The target is a DUF22 domain-containing protein: MSGDTLTDFFGDVIHSYTRADAIRDGVLVELPAKICQEAGIVVPVAVTSGVWSLVAPGNIDEMPCQSVEGRMWDLLWMFTCTARASKGMRRSTIHFKCAFIVSRAAPGGVVLTETRTETLRAACGPGDDGEPVITIMLPGED

The starting design was a 66-residue minibinder: SLPISTALDLVVIAAQRGEDTEPRFQQFRDVVRDARSLPLTDDERARISSSQARFNVWERAIRAAQ

Here is the predicted structure of the unmutated complex.
Amino acid sequence: MSGDTLTDFFGDVIHSYTRADAIRDGVLVELPAKICQEAGIVVPVAVTSGVWSLVAPGNIDEMPCQSVEGRMWDLLWMFTCTARASKGMRRSTIHFKCAFIVSRAAPGGVVLTETRTETLRAACGPGDDGEPVITIMLPGED
Amino acid sequence: SLPISTALDLVVIAAQRGEDTEPRFQQFRDVVRDARSLPLTDDERARISSSQARFNVWERAIRAAQ
Repeated sequence: MSGDTLTDFFGDVIHSYTRADAIRDGVLVELPAKICQEAGIVVPVAVTSGVWSLVAPGNIDEMPCQSVEGRMWDLLWMFTCTARASKGMRRSTIHFKCAFIVSRAAPGGVVLTETRTETLRAACGPGDDGEPVITIMLPGED
Repeated sequence: SLPISTALDLVVIAAQRGEDTEPRFQQFRDVVRDARSLPLTDDERARISSSQARFNVWERAIRAAQ
């Protein structure tokens, strides 16, 4: 039996890599249903680890006025505003922009604060049980 | 592309750093005006009103300190 045939045999027994697996592995981060519902989103939403780095940057505790929850809301708000403006279009994918406050070190030990606008891609497709789910990713991640 | 909460945060940051806040006041007002022109859910309207109320408190405090 060739490697492909053996893989086919185990493929019949071995479960395919699922969205649940991606969430367990941290490839996707599922957003809390409560904040999604507050933004008017009735389907599950997950973001890639790359997008999560924008929402929960490692230095967030050093950033004035910032929180993971607030940045999650900003992301969902900008997505839903774009999606509503696009209502009636038959697209499974939407590009939208969201500005994030970022901090960086500058000469003399000063912490600079600026805004950086990111372009993001939201895709709606079937989840593990065929239900509609949304994945938000960076443009180069699809 | 600027979220309302981010526009408010920029007001607070400018005030904390002693920077001119007037451009941030205007930016906040513009962002809220634009958001209110959209078809909004009740929860979204409530969040906008809450953000506006917090902005009003900050604006009053900043102007009183000037």

The target site included a helical surface carrying Trp73, Trp77 and Met78, with charges from Glu38, Glu69, Asp74 and Arg84. It extended over a loop (Pro64, Cys65, Gln66) and strands bearing Ala99, Ile101 and Thr113. All structures and outcomes here were computed, not measured.

Each step altered the reference, meaning the best design up to that point. Substitutions always refer to the binder, and residues named as contact partners belong to the target.

The first step combined I4T in helix 1 with I48V in helix 3. The starting design had no reliable binding pose, so its contacts were unknown. With this pair, the binder was predicted to bind less tightly. The variant could not be placed either, which left the loss unexplained.

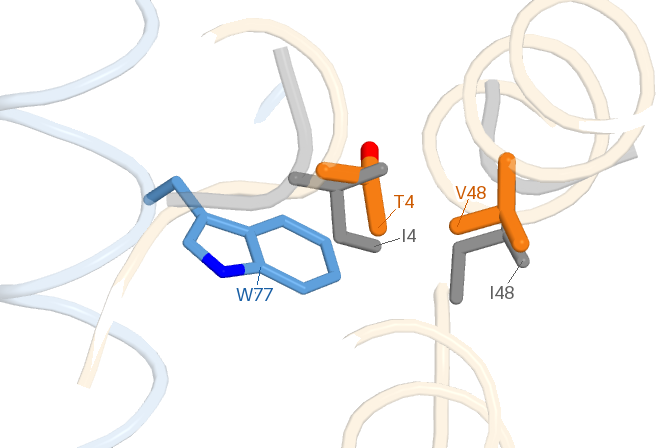
I4T and I48V near target Trp77, with old side chains in gray, new ones in orange and target residues in blue. In every panel, a dashed line is a polar contact in that particular model; the discussion ignores those that don't recur across predictions.

S1Y put an aromatic ring at the binder's N-terminus. The model expected essentially unaltered binding, and the pose remained uncertain.

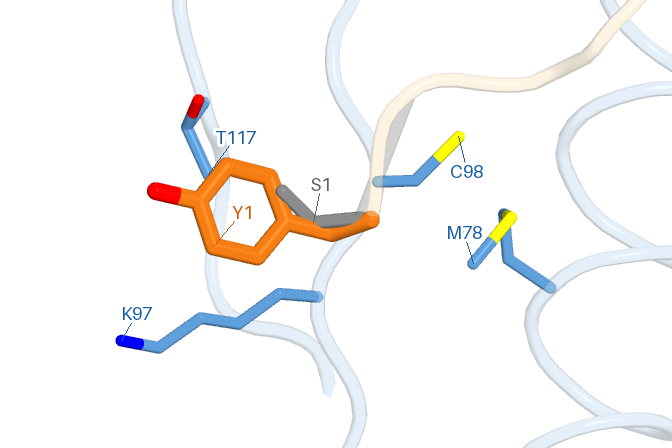
S1Y with target Met78, Lys97, Cys98 and Thr117.

V12L and L40Y enlarged one side chain in helix 1 and another in the loop before helix 3. What we saw was looser predicted binding, with no dependable structure to show why.

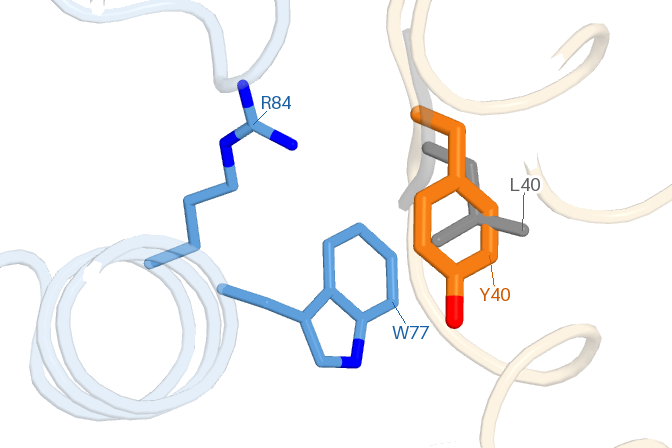
L40Y with target Trp77 and Arg84.

Q16E and S50E added negative charge to helices 1 and 3. Together they seemed inconsequential for modelled binding and gave no clear pose, so the start remained the reference.

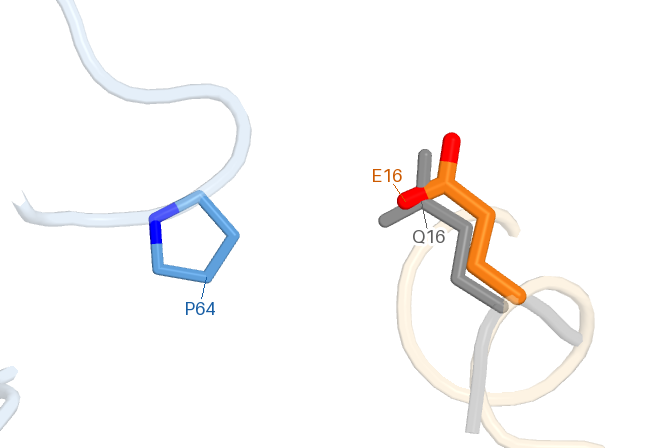
Q16E with target Pro64.

R17N and D43A removed a positive charge from helix 1 and a negative one from helix 3. Introducing them raised predicted affinity, and both were carried forward. The binder now had a defined pose, in which its Ala43 rested against Glu38 while its Asn17 had no consistent partner. Removing an acid beside target Glu38 may have relieved repulsion, though neither substitution was tested alone.

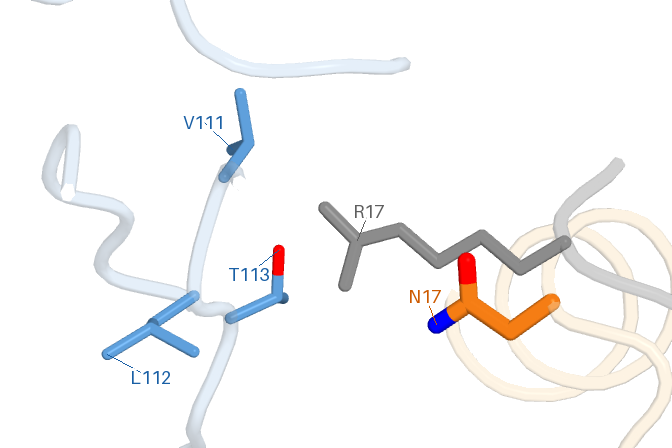
R17N with target Val111, Leu112 and Thr113.

Next came P3V and A43Y. Binder Pro3 had lain against Asp74 and Met78, and binder Ala43 against Glu38. Grafting the pair onto the reference greatly loosened its modelled grip, and the pose became uncertain. Either the loss of proline's rigidity or the bulk of tyrosine could have been responsible.

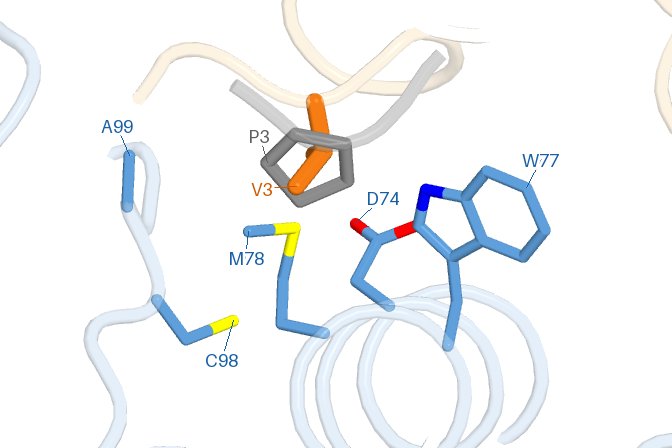
P3V with target Asp74, Trp77, Met78 and Ala99.

D9Y and R47M replaced two charged residues. Binder Asp9 had touched Cys65 and Ile101 and hydrogen-bonded to Gln66, while binder Arg47 had formed salt bridges with Glu38 and Glu69 and leaned on Trp73. The variant was predicted to bind far less tightly and had no trustworthy pose. Methionine cannot form those salt bridges, and tyrosine may have crowded the target loop.

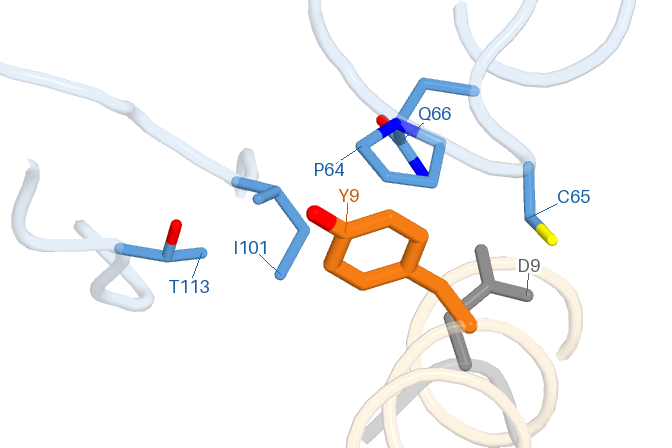
D9Y with target Pro64, Cys65, Gln66 and Ile101.

L10D and E44D changed binder Leu10, which sat against Ile101, and binder Glu44, which met Trp73 and Trp77 and paired with Arg84. The model expected sharply diminished binding and could not settle on a pose. A charge beside an isoleucine is plausibly costly, as is shortening one partner in a salt bridge.

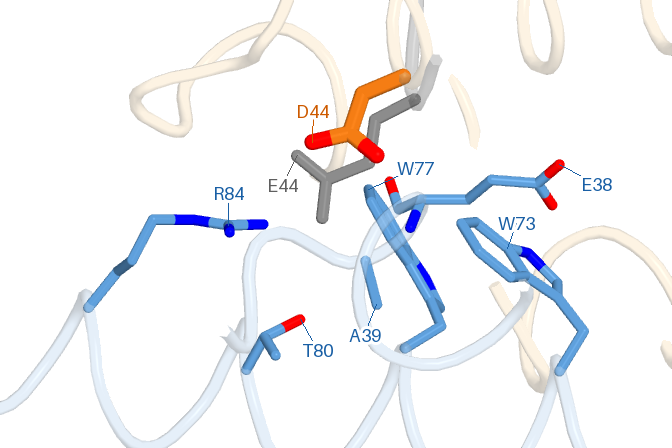
E44D, laid onto the earlier design's pose, with target Trp73, Trp77 and Arg84.

L10T alone put a smaller, polar side chain at the same contact with Ile101. The prediction was looser binding, without a clear pose. Threonine is branched close to the backbone and suits helices less well than leucine, so both packing and helix stability may have suffered.

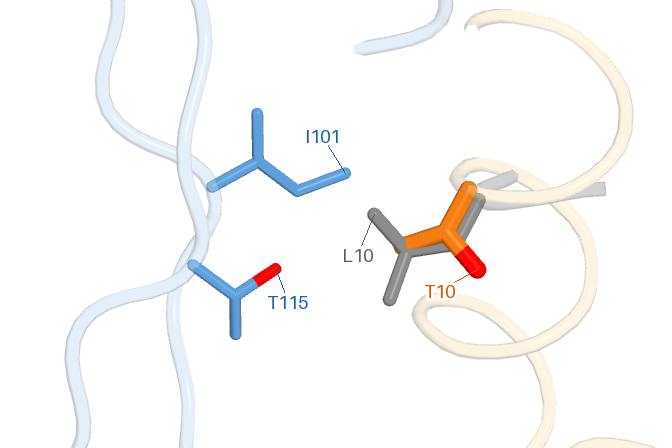
L10T with target Ile101 and Thr115.

E44S and R47V shortened the two helix 3 residues that reached the target's tryptophans and paired with Arg84, Glu38 and Glu69. They appeared strongly unfavorable to computed binding. No reliable pose remained, perhaps because reach and charge pairing were removed together.

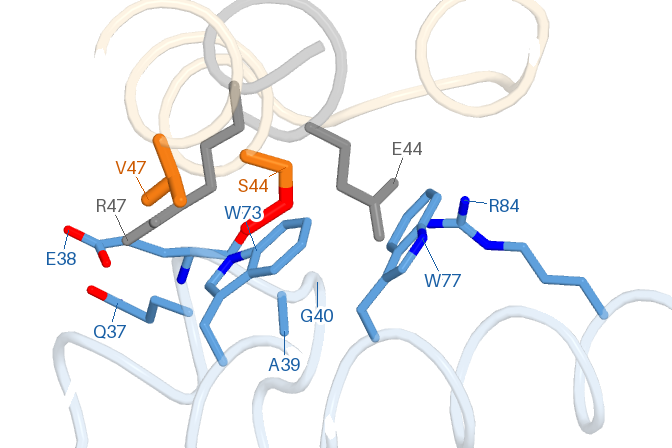
E44S and R47V with target Glu38, Trp73, Trp77 and Arg84.

L10P exchanged the leucine facing Ile101 for proline. This lowered predicted affinity and left the placement uncertain. Proline lacks a backbone hydrogen-bond donor, so it probably disturbed helix 1.

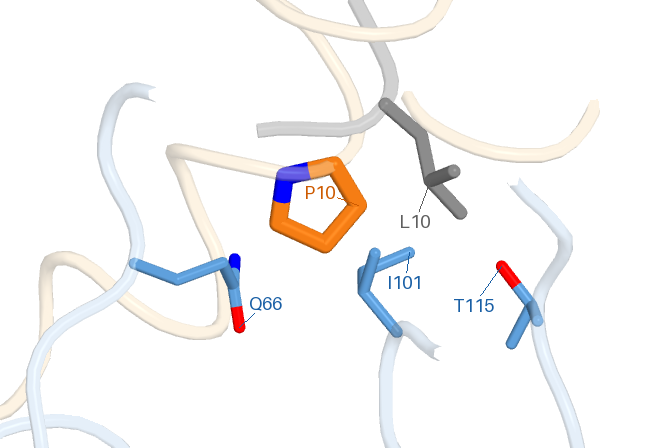
L10P with target Gln66, Ile101 and Thr115.

A35F and T41L altered binder Ala35 in helix 2, which touched Trp77, and binder Thr41 in the following loop, which hydrogen-bonded to the backbone of Glu38. The modelled grip was about unchanged, and neither was kept. The phenylalanine spread across Trp77, Met78 and Cys81, and binder Ile48 reached Trp77, but the leucine only grazed Arg84. Helix 3 also lost contacts, including the salt bridge to Glu69, so gains and losses may have cancelled.

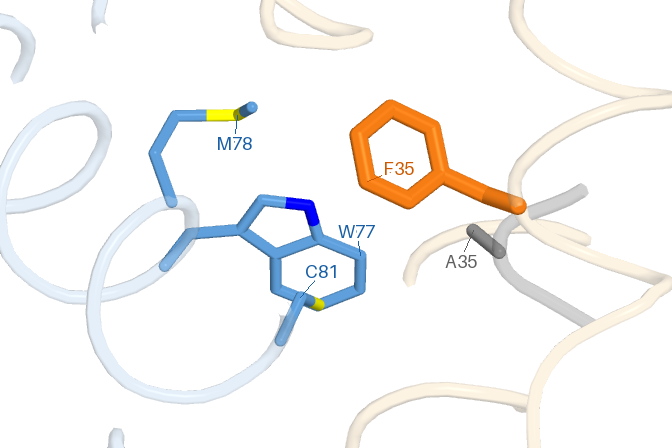
A35F with target Trp77, Met78 and Cys81.

P3W and A35L enlarged the proline lying on Asp74 and Met78 and the alanine beside Trp77. This binder was predicted to bind much less tightly and could not be placed with confidence. Both steps that replaced binder Pro3 fared badly, suggesting that its compact ring mattered, although each included a second substitution.

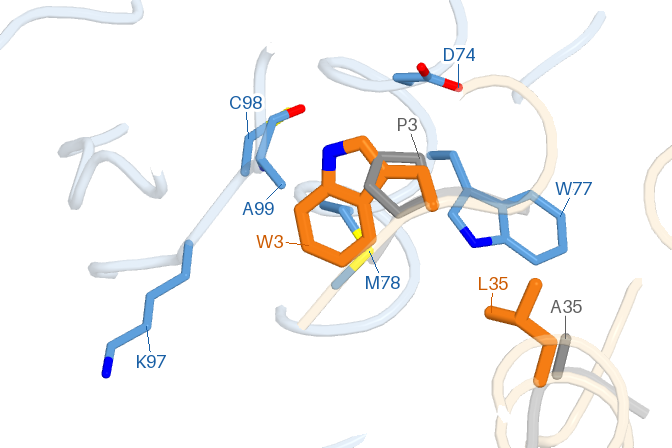
P3W and A35L with target Asp74, Trp77, Met78 and Ala99.

D9S put a small, neutral hydroxyl where aspartate had met Cys65, Gln66 and Ile101. The model expected greatly improved binding, and this became the reference. Binder Ser9 kept the Gln66 hydrogen bond and the Ile101 contact, and added a hydrogen bond to the backbone of Pro64. Serine can donate to a backbone carbonyl, which a charged aspartate cannot, and its size may have let helix 1 sit more favorably. Consistent with such a shift, binder Ser5 gained hydrogen bonds to Gln66 and binder Pro3 reached Ala99, while some contacts with Cys65, Asp74 and Cys81 were lost.

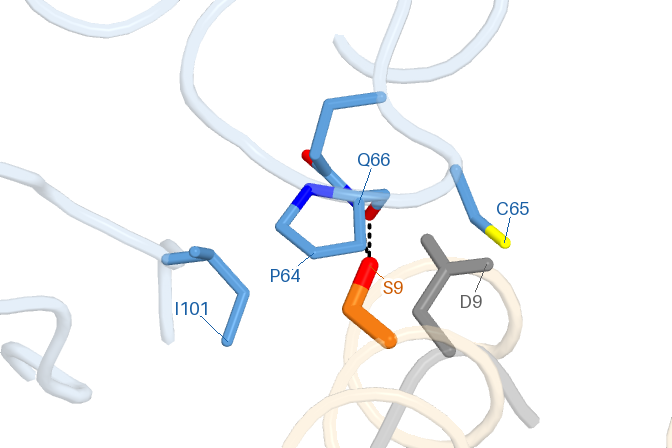
D9S with target Pro64, Cys65, Gln66 and Ile101.

Q16W placed an indole ring in helix 1 where glutamine had only brushed Pro64. We saw far looser predicted binding and no dependable pose. Glutamate had been tolerated here in an earlier pair, so bulk may have been the problem, though the contacts did not establish that.

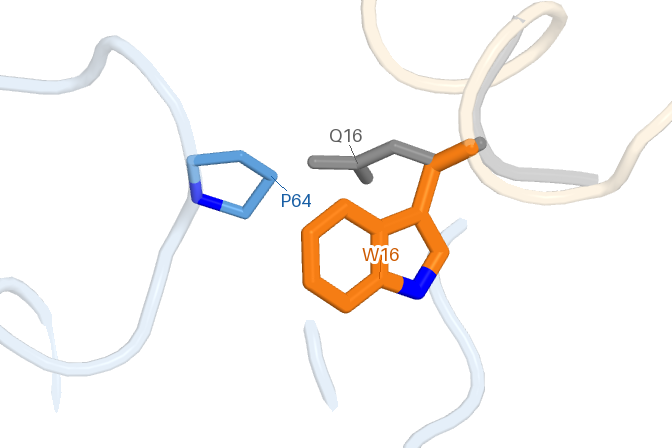
Q16W with target Pro64.

L10A trimmed the leucine on Ile101, and S51Y enlarged a helix 3 serine that had no regular partner. The pair seemed neutral for predicted binding and was not retained. Binder Ala10 no longer reached the target, but binder Tyr51 lay against Trp73, and contacts along helix 1 rearranged. The tyrosine may have compensated, or alanine may have preserved the helix better than threonine or proline had.

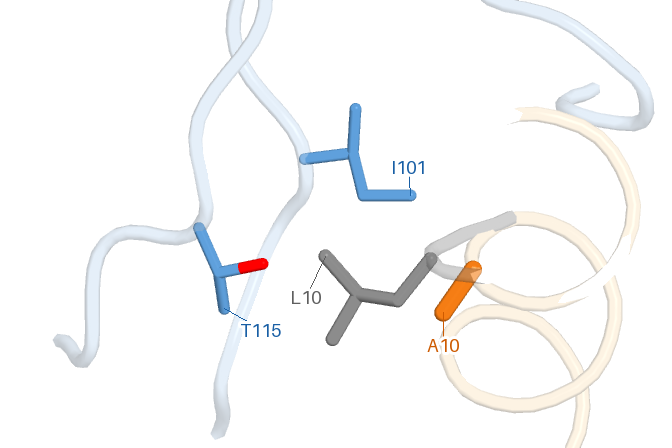
L10A with target Ile101 and Thr115.

L2R changed a leucine near the binder's N-terminus that lightly contacted Met78 and Ala99. It lowered computed affinity steeply, and the pose was no longer clear. A charge may have been unwelcome by those nonpolar residues, but such light contacts hardly explained so large an effect.

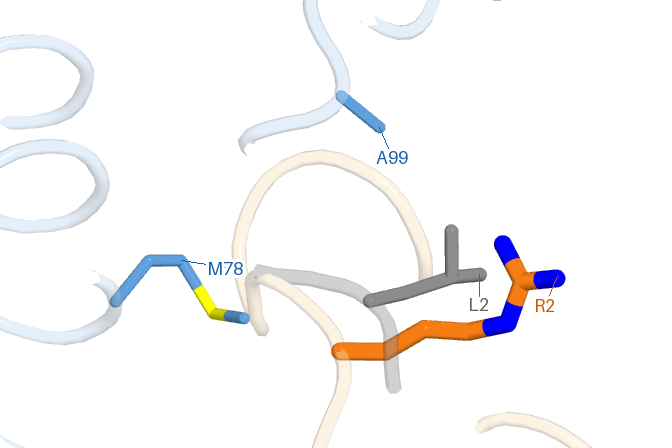
L2R with target Met78 and Ala99.

I4L and E44Q came together. Binder Ile4 had skimmed Trp73 and Asp74, while binder Glu44 had rested on Trp77 and formed a salt bridge with Arg84. Grafting them onto the reference improved its predicted grip, and both were kept. Binder Leu4 only grazed Asp74, whereas binder Gln44 hydrogen-bonded to the backbones of Glu38 and Ala39 and lay against both tryptophans. Target Arg84 now bonded to the backbone of binder Pro39, and binder Ala35 lost touch with Trp77. The amide's ability to donate hydrogen bonds was a plausible reason, but its share could not be separated from that of I4L.

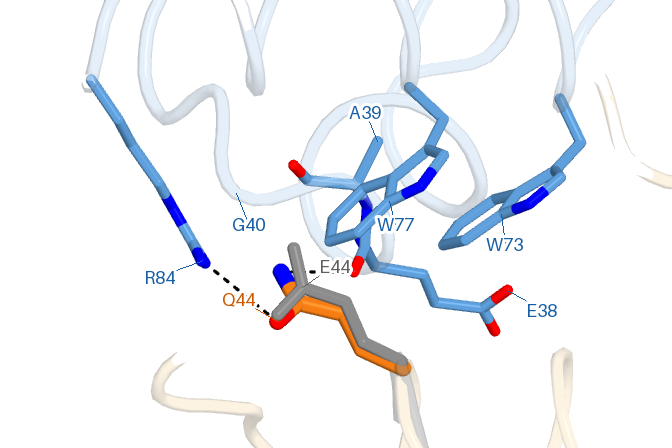
E44Q with target Glu38, Ala39, Trp73, Trp77 and Arg84.

A43R and Q44F replaced the alanine on Glu38 and the glutamine that linked the target backbone to Trp73 and Trp77. The resulting binder was predicted to bind far less tightly. Its Arg43 formed a salt bridge with Glu38, its Phe44 touched Ala39 and both tryptophans, and its Ala35 and Thr41 regained contacts. The glutamine's hydrogen bonds were gone, however, and their loss or the added bulk may have outweighed those gains.

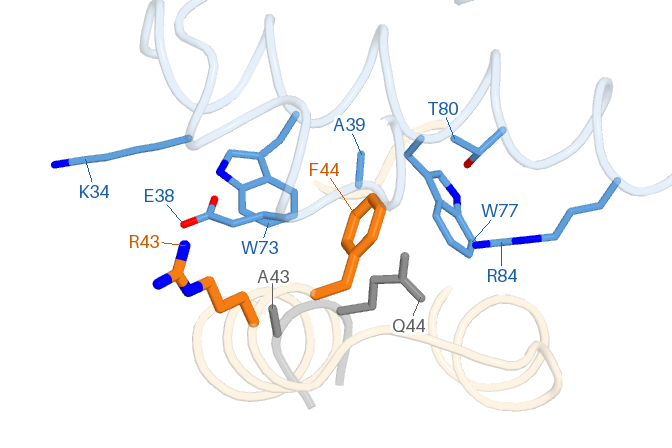
A43R and Q44F with target Glu38, Ala39, Trp73 and Trp77.

The best design overall carried I4L, D9S, R17N, D43A and E44Q, ranked far above the start and had a confidently predicted interface: SLPLSTALSLVVIAAQNGEDTEPRFQQFRDVVRDARSLPLTDAQRARISSSQARFNVWERAIRAAQ

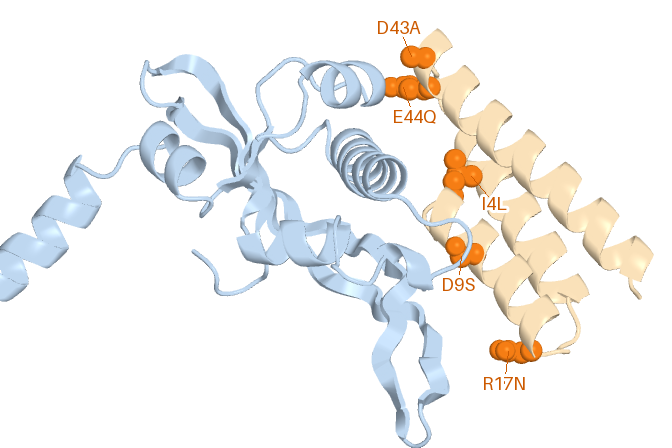
The whole final complex, with the target in pale blue, the binder in pale orange and side chains that differ from the start as orange spheres.

The predictions favored a binder that engaged two patches. At the target's loop and strands, they favored small hydrogen-bonding residues on helix 1: binder Ser5 for Gln66 and Asp74, binder Thr6 for the Ala99 backbone, and especially binder Ser9 for Gln66 and the Pro64 backbone. Around these, binder Pro3, Leu8, Leu10, Val12, Ile13 and Trp58 supplied nonpolar packing. At the target's helices, the preferred binder residues were Leu38 and Leu40 against Trp77, a small neutral Ala43 beside Glu38, an amide at Gln44 to bond with the target backbone, and a long, positive Arg47 to pair with Glu38 and Glu69.

The clearest things to avoid in the binder were arginine at position 2, threonine or proline at 10, and tryptophan at 16. Paired substitutions also argued, less directly, against replacing its Pro3 or Arg47, putting bulky residues at 9 or 43, and using short or aromatic side chains at 44.